Side-chain changes in a minibinder against a short-chain dehydrogenase

The surface that this binder covered was largely hydrophobic: an exposed strand near the target's N-terminus, with helices on either side. It belonged to an NAD(P)-dependent dehydrogenase of the short-subunit alcohol dehydrogenase family, from Actinomycetes, and the sequence used may be just one domain of that protein. All the structures and binding effects described here were computed, and none was measured.

The target sequence: MGDGGRIISISSGVGTRTGFAGMAYYAATKSALEGLSKGAARDLAHRGITVNVIQPGFINTEMNPEDSPYAEMFLATTAIDRFGRPEETAAGVVFLASPEASYVTGAILPIDGGYGA

The starting binder, 68 residues long: MYEVIAINPKGKVYRAVVPESELGDVFTKIIEEPEKLDLPPNEETLEARRLAEPIKDNGIIYIKPPPQ

The binder's third strand paired with the target strand running from Arg6 to Ile10. On one side, the binder's first helix lay against the target helix spanning Pro86 to Ala97. On the other, a binder loop reached the helix carrying the target's Leu36. Each step made substitutions in the best binder so far, called the reference, and was judged against it.

The first step put leucine in place of Gly24 and phenylalanine in place of Ile55, and predicted affinity was higher. On the first helix, glycine had only grazed the target's Ala90 and Val94, whereas leucine rested against both and against Ala91. In the loop, phenylalanine gave up a backbone hydrogen bond to the target's Ser9 and contact with Val53, but reached Ala40 and Val51. Either substitution could have helped by burying more nonpolar surface, and both were carried forward.

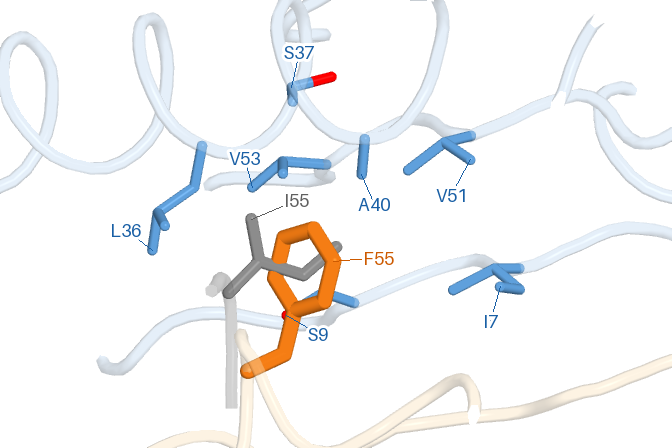
Phenylalanine in place of Ile55 near target Ser9, Leu36, Ala40 and Val51, with the old side chain gray, the new one orange and target residues blue. Only one of the repeated predictions is pictured each time, with dashes for its possible hydrogen bonds; the description keeps to bonds found in a majority of the models.

With isoleucine in place of Asn58 and glutamate in place of Ile63, predicted binding was much weaker. Loop residue 58 lost its contact with the target's Ser11. On the strand, Ile63 had made a backbone hydrogen bond to the target's Arg6 and touched Ile8 and Ala97, while glutamate met only Met1. A charge probably suited that nonpolar site poorly, although the loop substitution may have shared the blame.

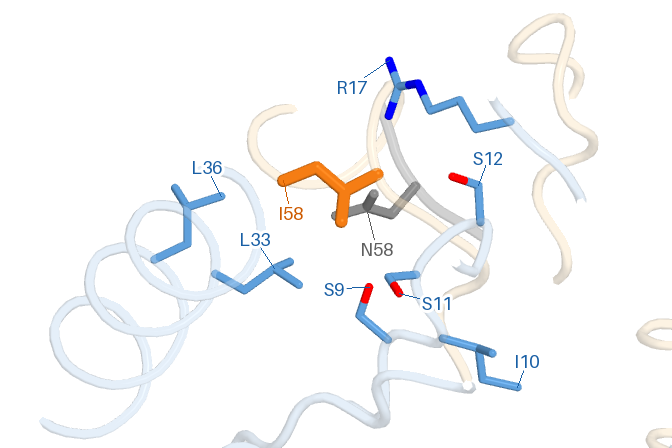
Isoleucine in place of Asn58, near target Ser9, Ile10, Ser11 and Leu33.

Arginine in place of Glu32 was predicted to be neutral, and the reference stood. Both side chains leaned from the first helix onto the target's Pro86, suggesting that the sign of the charge mattered little there.

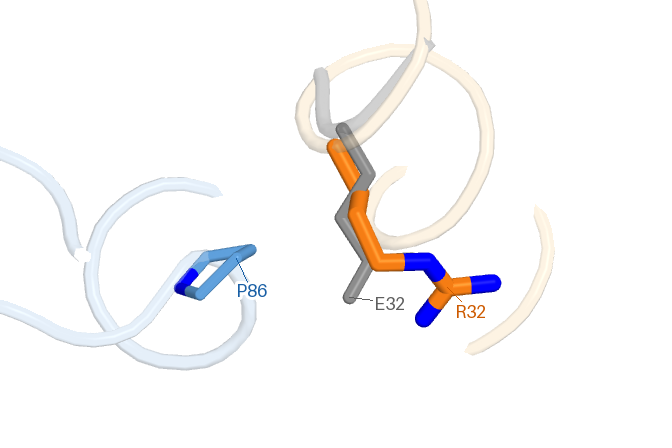
Arginine in place of Glu32, beside target Pro86.

Next came leucine in place of Gly59 and tyrosine in place of Ile60, which left predicted affinity about the same. On the strand, leucine kept the backbone hydrogen bond to the target's Ile10 and added packing against it, while the binder's Ile61 lost its own contact there. Residue 60 shifted from the target's Ile7 to Ser9. Gains and losses may have cancelled, and the pair was not kept.

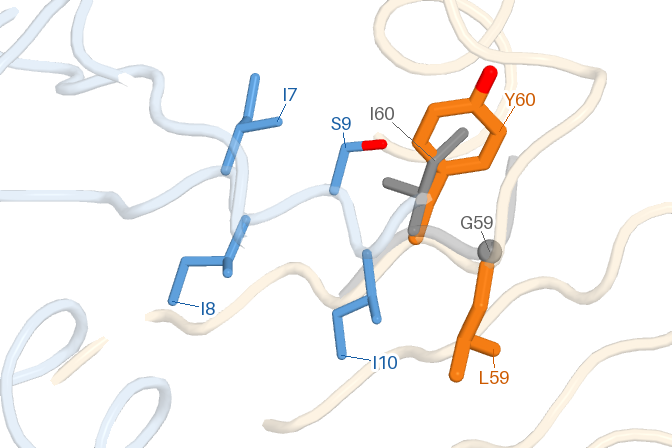
Leucine in place of Gly59 and tyrosine in place of Ile60, along target Ile7 to Ile10.

The calculation favored valine in place of Phe27, which joined the reference. This smaller first-helix residue still met the target's Ala90 and Val93, and left the target's Val94 to the binder's Leu23. Perhaps it let the helices fit together more comfortably. The contacts alone did not explain the gain, since several disappeared, including the backbone bond from binder Gly59 to target Ile10.

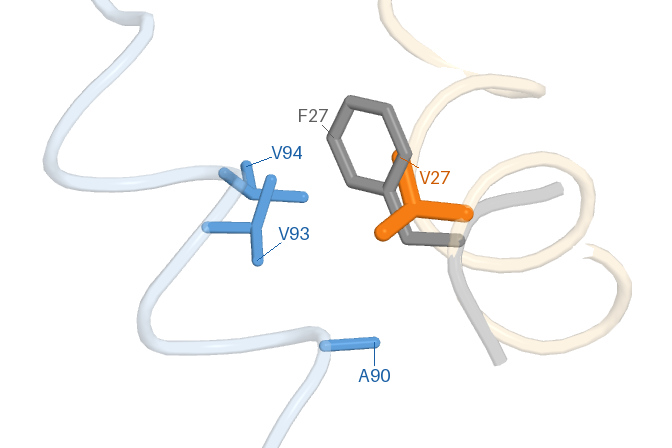
Valine in place of Phe27, facing target Ala90, Val93 and Val94.

Glycine in place of Phe55, together with tyrosine in place of Ile60, was strongly disfavored. The phenyl ring had covered the target's Leu36, Ala40 and Val51, and glycine scarcely reached even Leu36. Residue 60 again moved from the target's Ile7 to Ser9. Because that tyrosine had appeared in a neutral pair, the uncovered hydrophobic patch was the likelier cause.

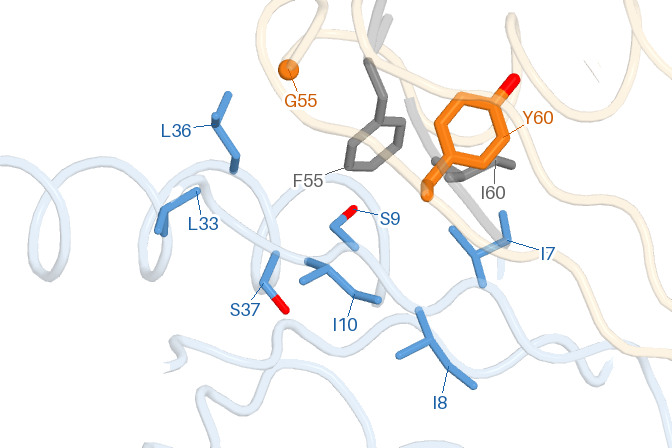
Glycine in place of Phe55 and tyrosine in place of Ile60, near target Ile7, Ser9 and Leu36.

When the strand received aspartate in place of Tyr62 and glutamine in place of Ile63, predicted affinity was far lower. Tyr62 had lain along the target's Gly5, Arg6 and Ile7, and Ile63 had bonded to the target's Arg6 backbone and touched Ala97. The variant could not be placed reliably, so its contacts were unknown. Two polar side chains may have removed packing that supported the strand pairing.

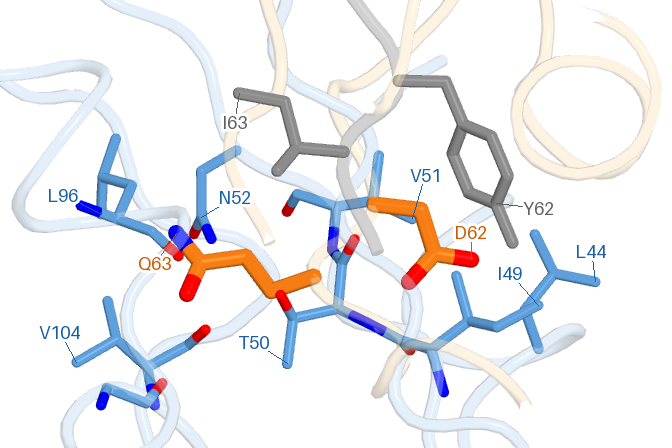
Aspartate in place of Tyr62 and glutamine in place of Ile63, laid onto the reference pose, with target Leu44, Val51 and Leu96.

Glutamate in place of Phe55 and aspartate in place of Ile63 were predicted to be highly deleterious. Again, no trustworthy model of the complex emerged. The original residues had faced the target's Leu36, Ala40, Val51 and Ala97, nonpolar groups that would offer a carboxylate little in return for shedding its water.

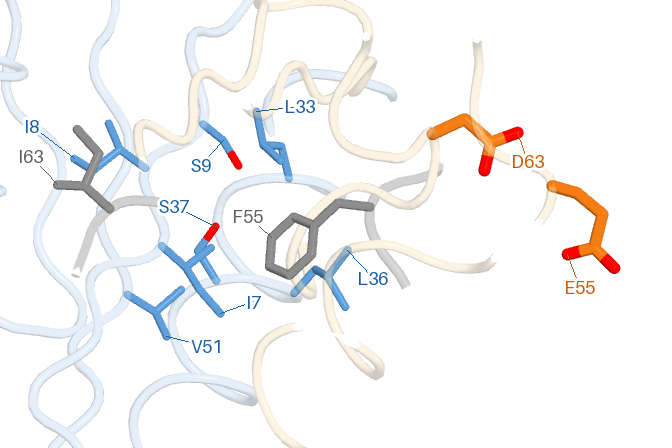
Glutamate in place of Phe55 and aspartate in place of Ile63, laid onto the reference pose, with target Ile8, Leu36 and Val51.

Predicted binding was essentially unchanged by valine in place of Ile31 and phenylalanine in place of Ile61, and neither was retained. On the first helix, the shorter valine held the target's Pro86, Thr89 and Ala90 but lost Ile10. From the strand, phenylalanine reached the target's Ile10 and Val93, possibly making up the difference.

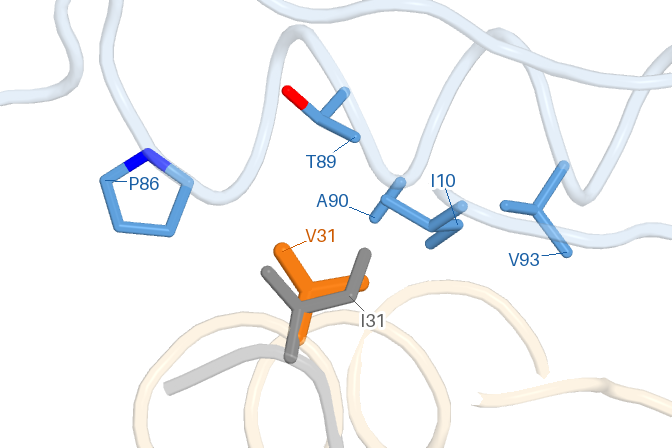
Valine in place of Ile31, near target Ile10, Pro86, Thr89 and Ala90.

Isoleucine in place of Ala48 and leucine in place of Gly59 made predicted binding stronger, and both entered the reference. On the second helix, alanine had lacked a steady partner; isoleucine met the target's Met1, as did the binder's Glu44 and Glu47. Leucine lay against the target's Ile10 and restored the backbone bond to it. That bond had still been present when this leucine was first tried, so it may have had more to offer now, but the two contributions could not be separated.

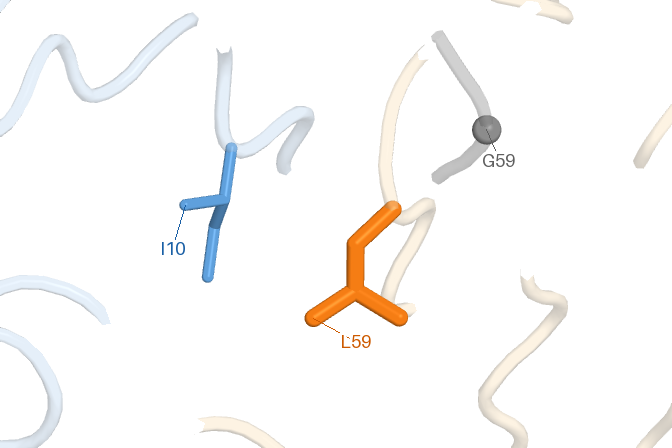
Leucine in place of Gly59, beside target Ile10.

Valine in place of Ile48 made no appreciable difference to predicted affinity, so isoleucine stayed. Valine still touched the target's Met1. The hydrogen bond from the binder's Glu47 to that residue's backbone disappeared, apparently at little cost.

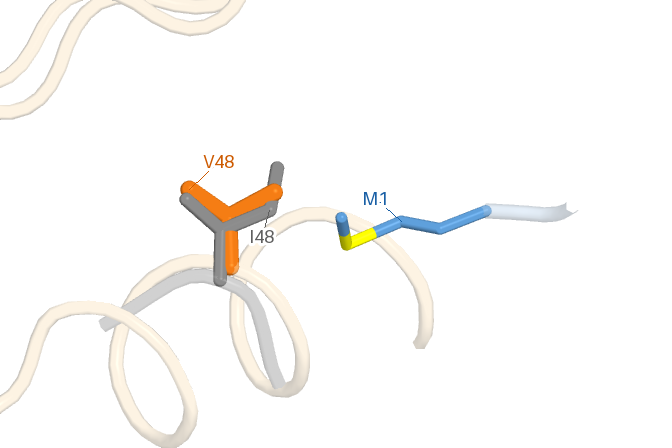
Valine in place of Ile48, beside target Met1.

The calculation disfavored arginine in place of Thr28 combined with leucine in place of Tyr62. Arginine preserved the first helix's contacts with the target's Pro86 and Glu87. Leucine kept the target's Met1 but exchanged Gly5 and Arg6 for Ile7, and the binder's Glu44, Glu47 and Ile48 all lost their packing against that methionine. The losses pointed toward the missing ring, without isolating it.

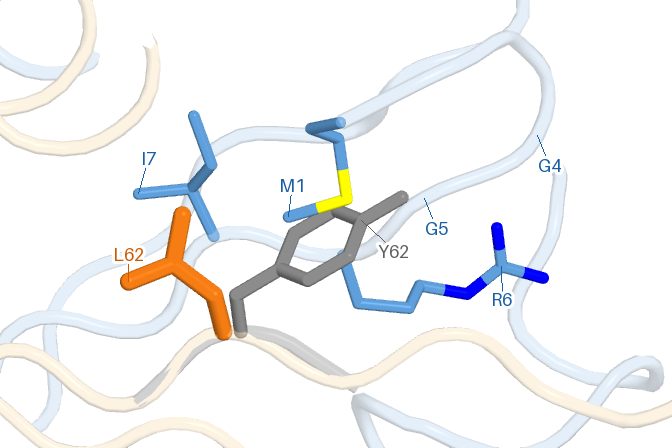
Leucine in place of Tyr62, near target Met1, Gly5, Arg6 and Ile7.

With glutamate in place of Val27 and tryptophan in place of Ile31, predicted binding was far weaker. The original pair had covered the target's Ile10, Thr89, Ala90 and Val93. Glutamate now touched only the target's Ile10, and tryptophan merely brushed Ile10 and Ser12. Charge, bulk or both probably pushed this part of the binder off the target helix.

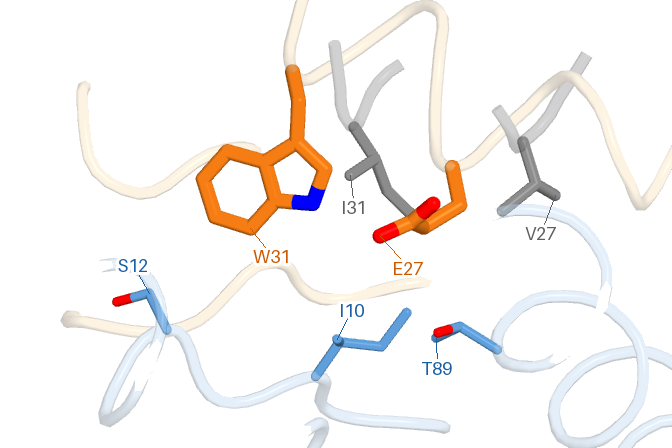
Glutamate in place of Val27 and tryptophan in place of Ile31, with the old binder laid onto the new pose, near target Ile10, Ser12 and Thr89.

Serine in place of Thr28, paired with leucine in place of Tyr62, gave lower predicted affinity. Serine retained the target's Glu87 but lost Pro86. Leucine touched only the target's Met1, which again parted from the binder's Ile48. Leu62 had now accompanied a decline with two different partners, strengthening the inference that the tyrosine mattered.

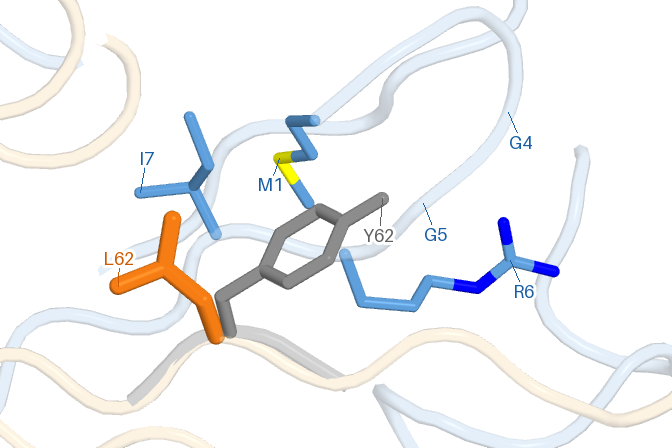
Leucine in place of Tyr62, with target Met1 and Gly4 to Ile7.

On its own, phenylalanine in place of Lys64 was predicted to be deleterious. The strand's lysine had donated a hydrogen bond to the backbone of the target's Asp3, whereas the ring lay against Gly4 and Gly5. A glycine-rich loop presumably offered too little hydrophobic surface to repay the lost bond.

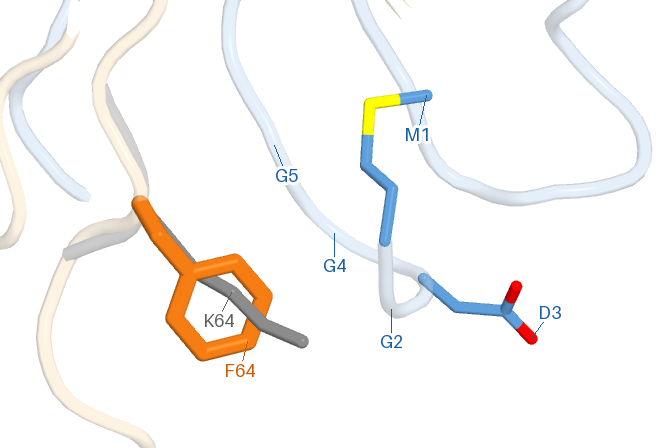
Phenylalanine in place of Lys64, near target Asp3, Gly4 and Gly5.

Phenylalanine in place of Ile61 with threonine in place of Lys64 was neutral in the calculation and was not adopted. Like isoleucine, the phenylalanine bonded to the backbone of the target's Ile8 and contacted Ile10 and Val93. Threonine lost the bond to the target's Asp3, but the binder's Tyr62 gained hydrogen bonds to the target backbone at Gly2 and Gly5, which may have compensated.

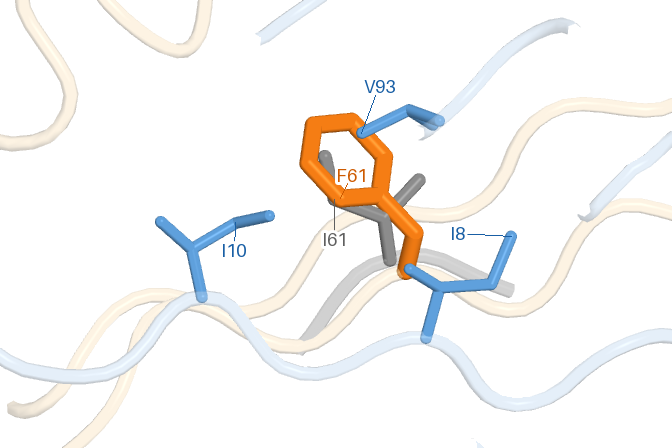
Phenylalanine in place of Ile61, near target Ile8, Ile10 and Val93.

Tyrosine in place of Leu23 and valine in place of Ile63 weakened predicted binding. Tyrosine still met the target's Val94, and valine kept the links to the target's Arg6 and Ala97. Elsewhere, binder Leu24 lost target Val94, and binder Gln68 lost target Pro99. These contacts did not reveal which substitution was responsible.

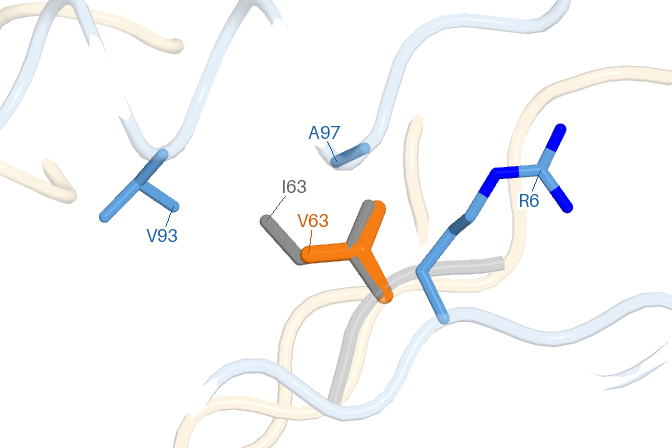
Valine in place of Ile63, near target Arg6, Val93 and Ala97.

For isoleucine in place of Glu32 and methionine in place of Ile63, predicted affinity stayed level, and the reference was kept. Residue 32 still rested on the target's Pro86. Methionine preserved the backbone bond to the target's Arg6 and the contact with Ala97, consistent with a site that accepted another sizeable nonpolar side chain.

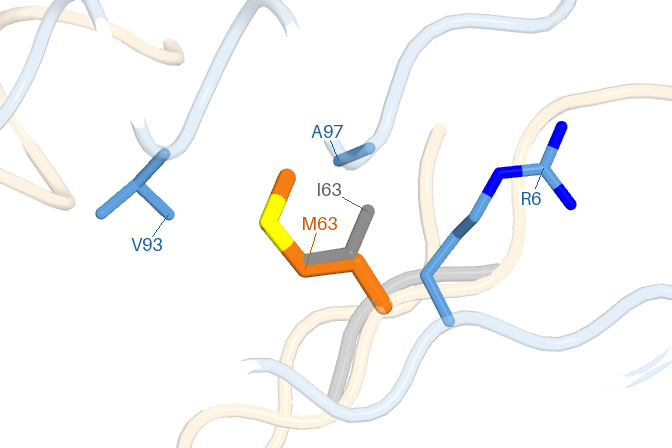
Methionine in place of Ile63, near target Arg6, Val93 and Ala97.

The best design overall was the reference established in the tenth step. It differed from the start by Leu24, Val27, Ile48, Phe55 and Leu59. Its predicted binding was far stronger than that of the starting binder, and its interface was modelled with confidence.

Its sequence: MYEVIAINPKGKVYRAVVPESELLDVVTKIIEEPEKLDLPPNEETLEIRRLAEPFKDNLIIYIKPPPQ

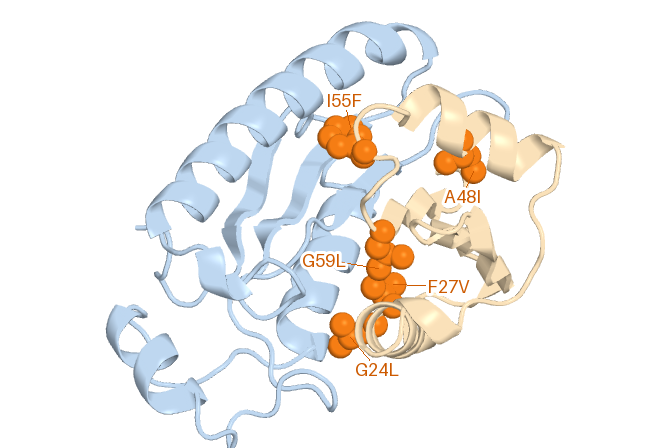
The whole final complex, with the target pale blue, the binder pale orange and side chains that differ from the start as orange spheres.

Taken together, the predictions favored a binder that paired its backbone with the target's Arg6, Ile8 and Ile10 and covered the nonpolar surface on either side. Along the binder strand, that meant leucine at 59, isoleucine or phenylalanine at 61, tyrosine at 62, and isoleucine or methionine at 63. On the first helix, they favored aliphatic residues at 23, 24, 27 and 31, facing the target's Ala90, Val93 and Val94. They also favored phenylalanine at binder position 55, over the target's Leu36 and Val51, and isoleucine or valine at binder position 48, beside the target's Met1. Binder position 32 was tolerant.

The predictions went against designs with charge at binder positions 27, 55 or 63, polar replacements for Tyr62 and Ile63, glycine at 55, leucine at 62, or large rings at 27, 31 or 64. Most of these preferences rested on paired substitutions; the most direct were for valine over phenylalanine at 27 and lysine over phenylalanine at 64.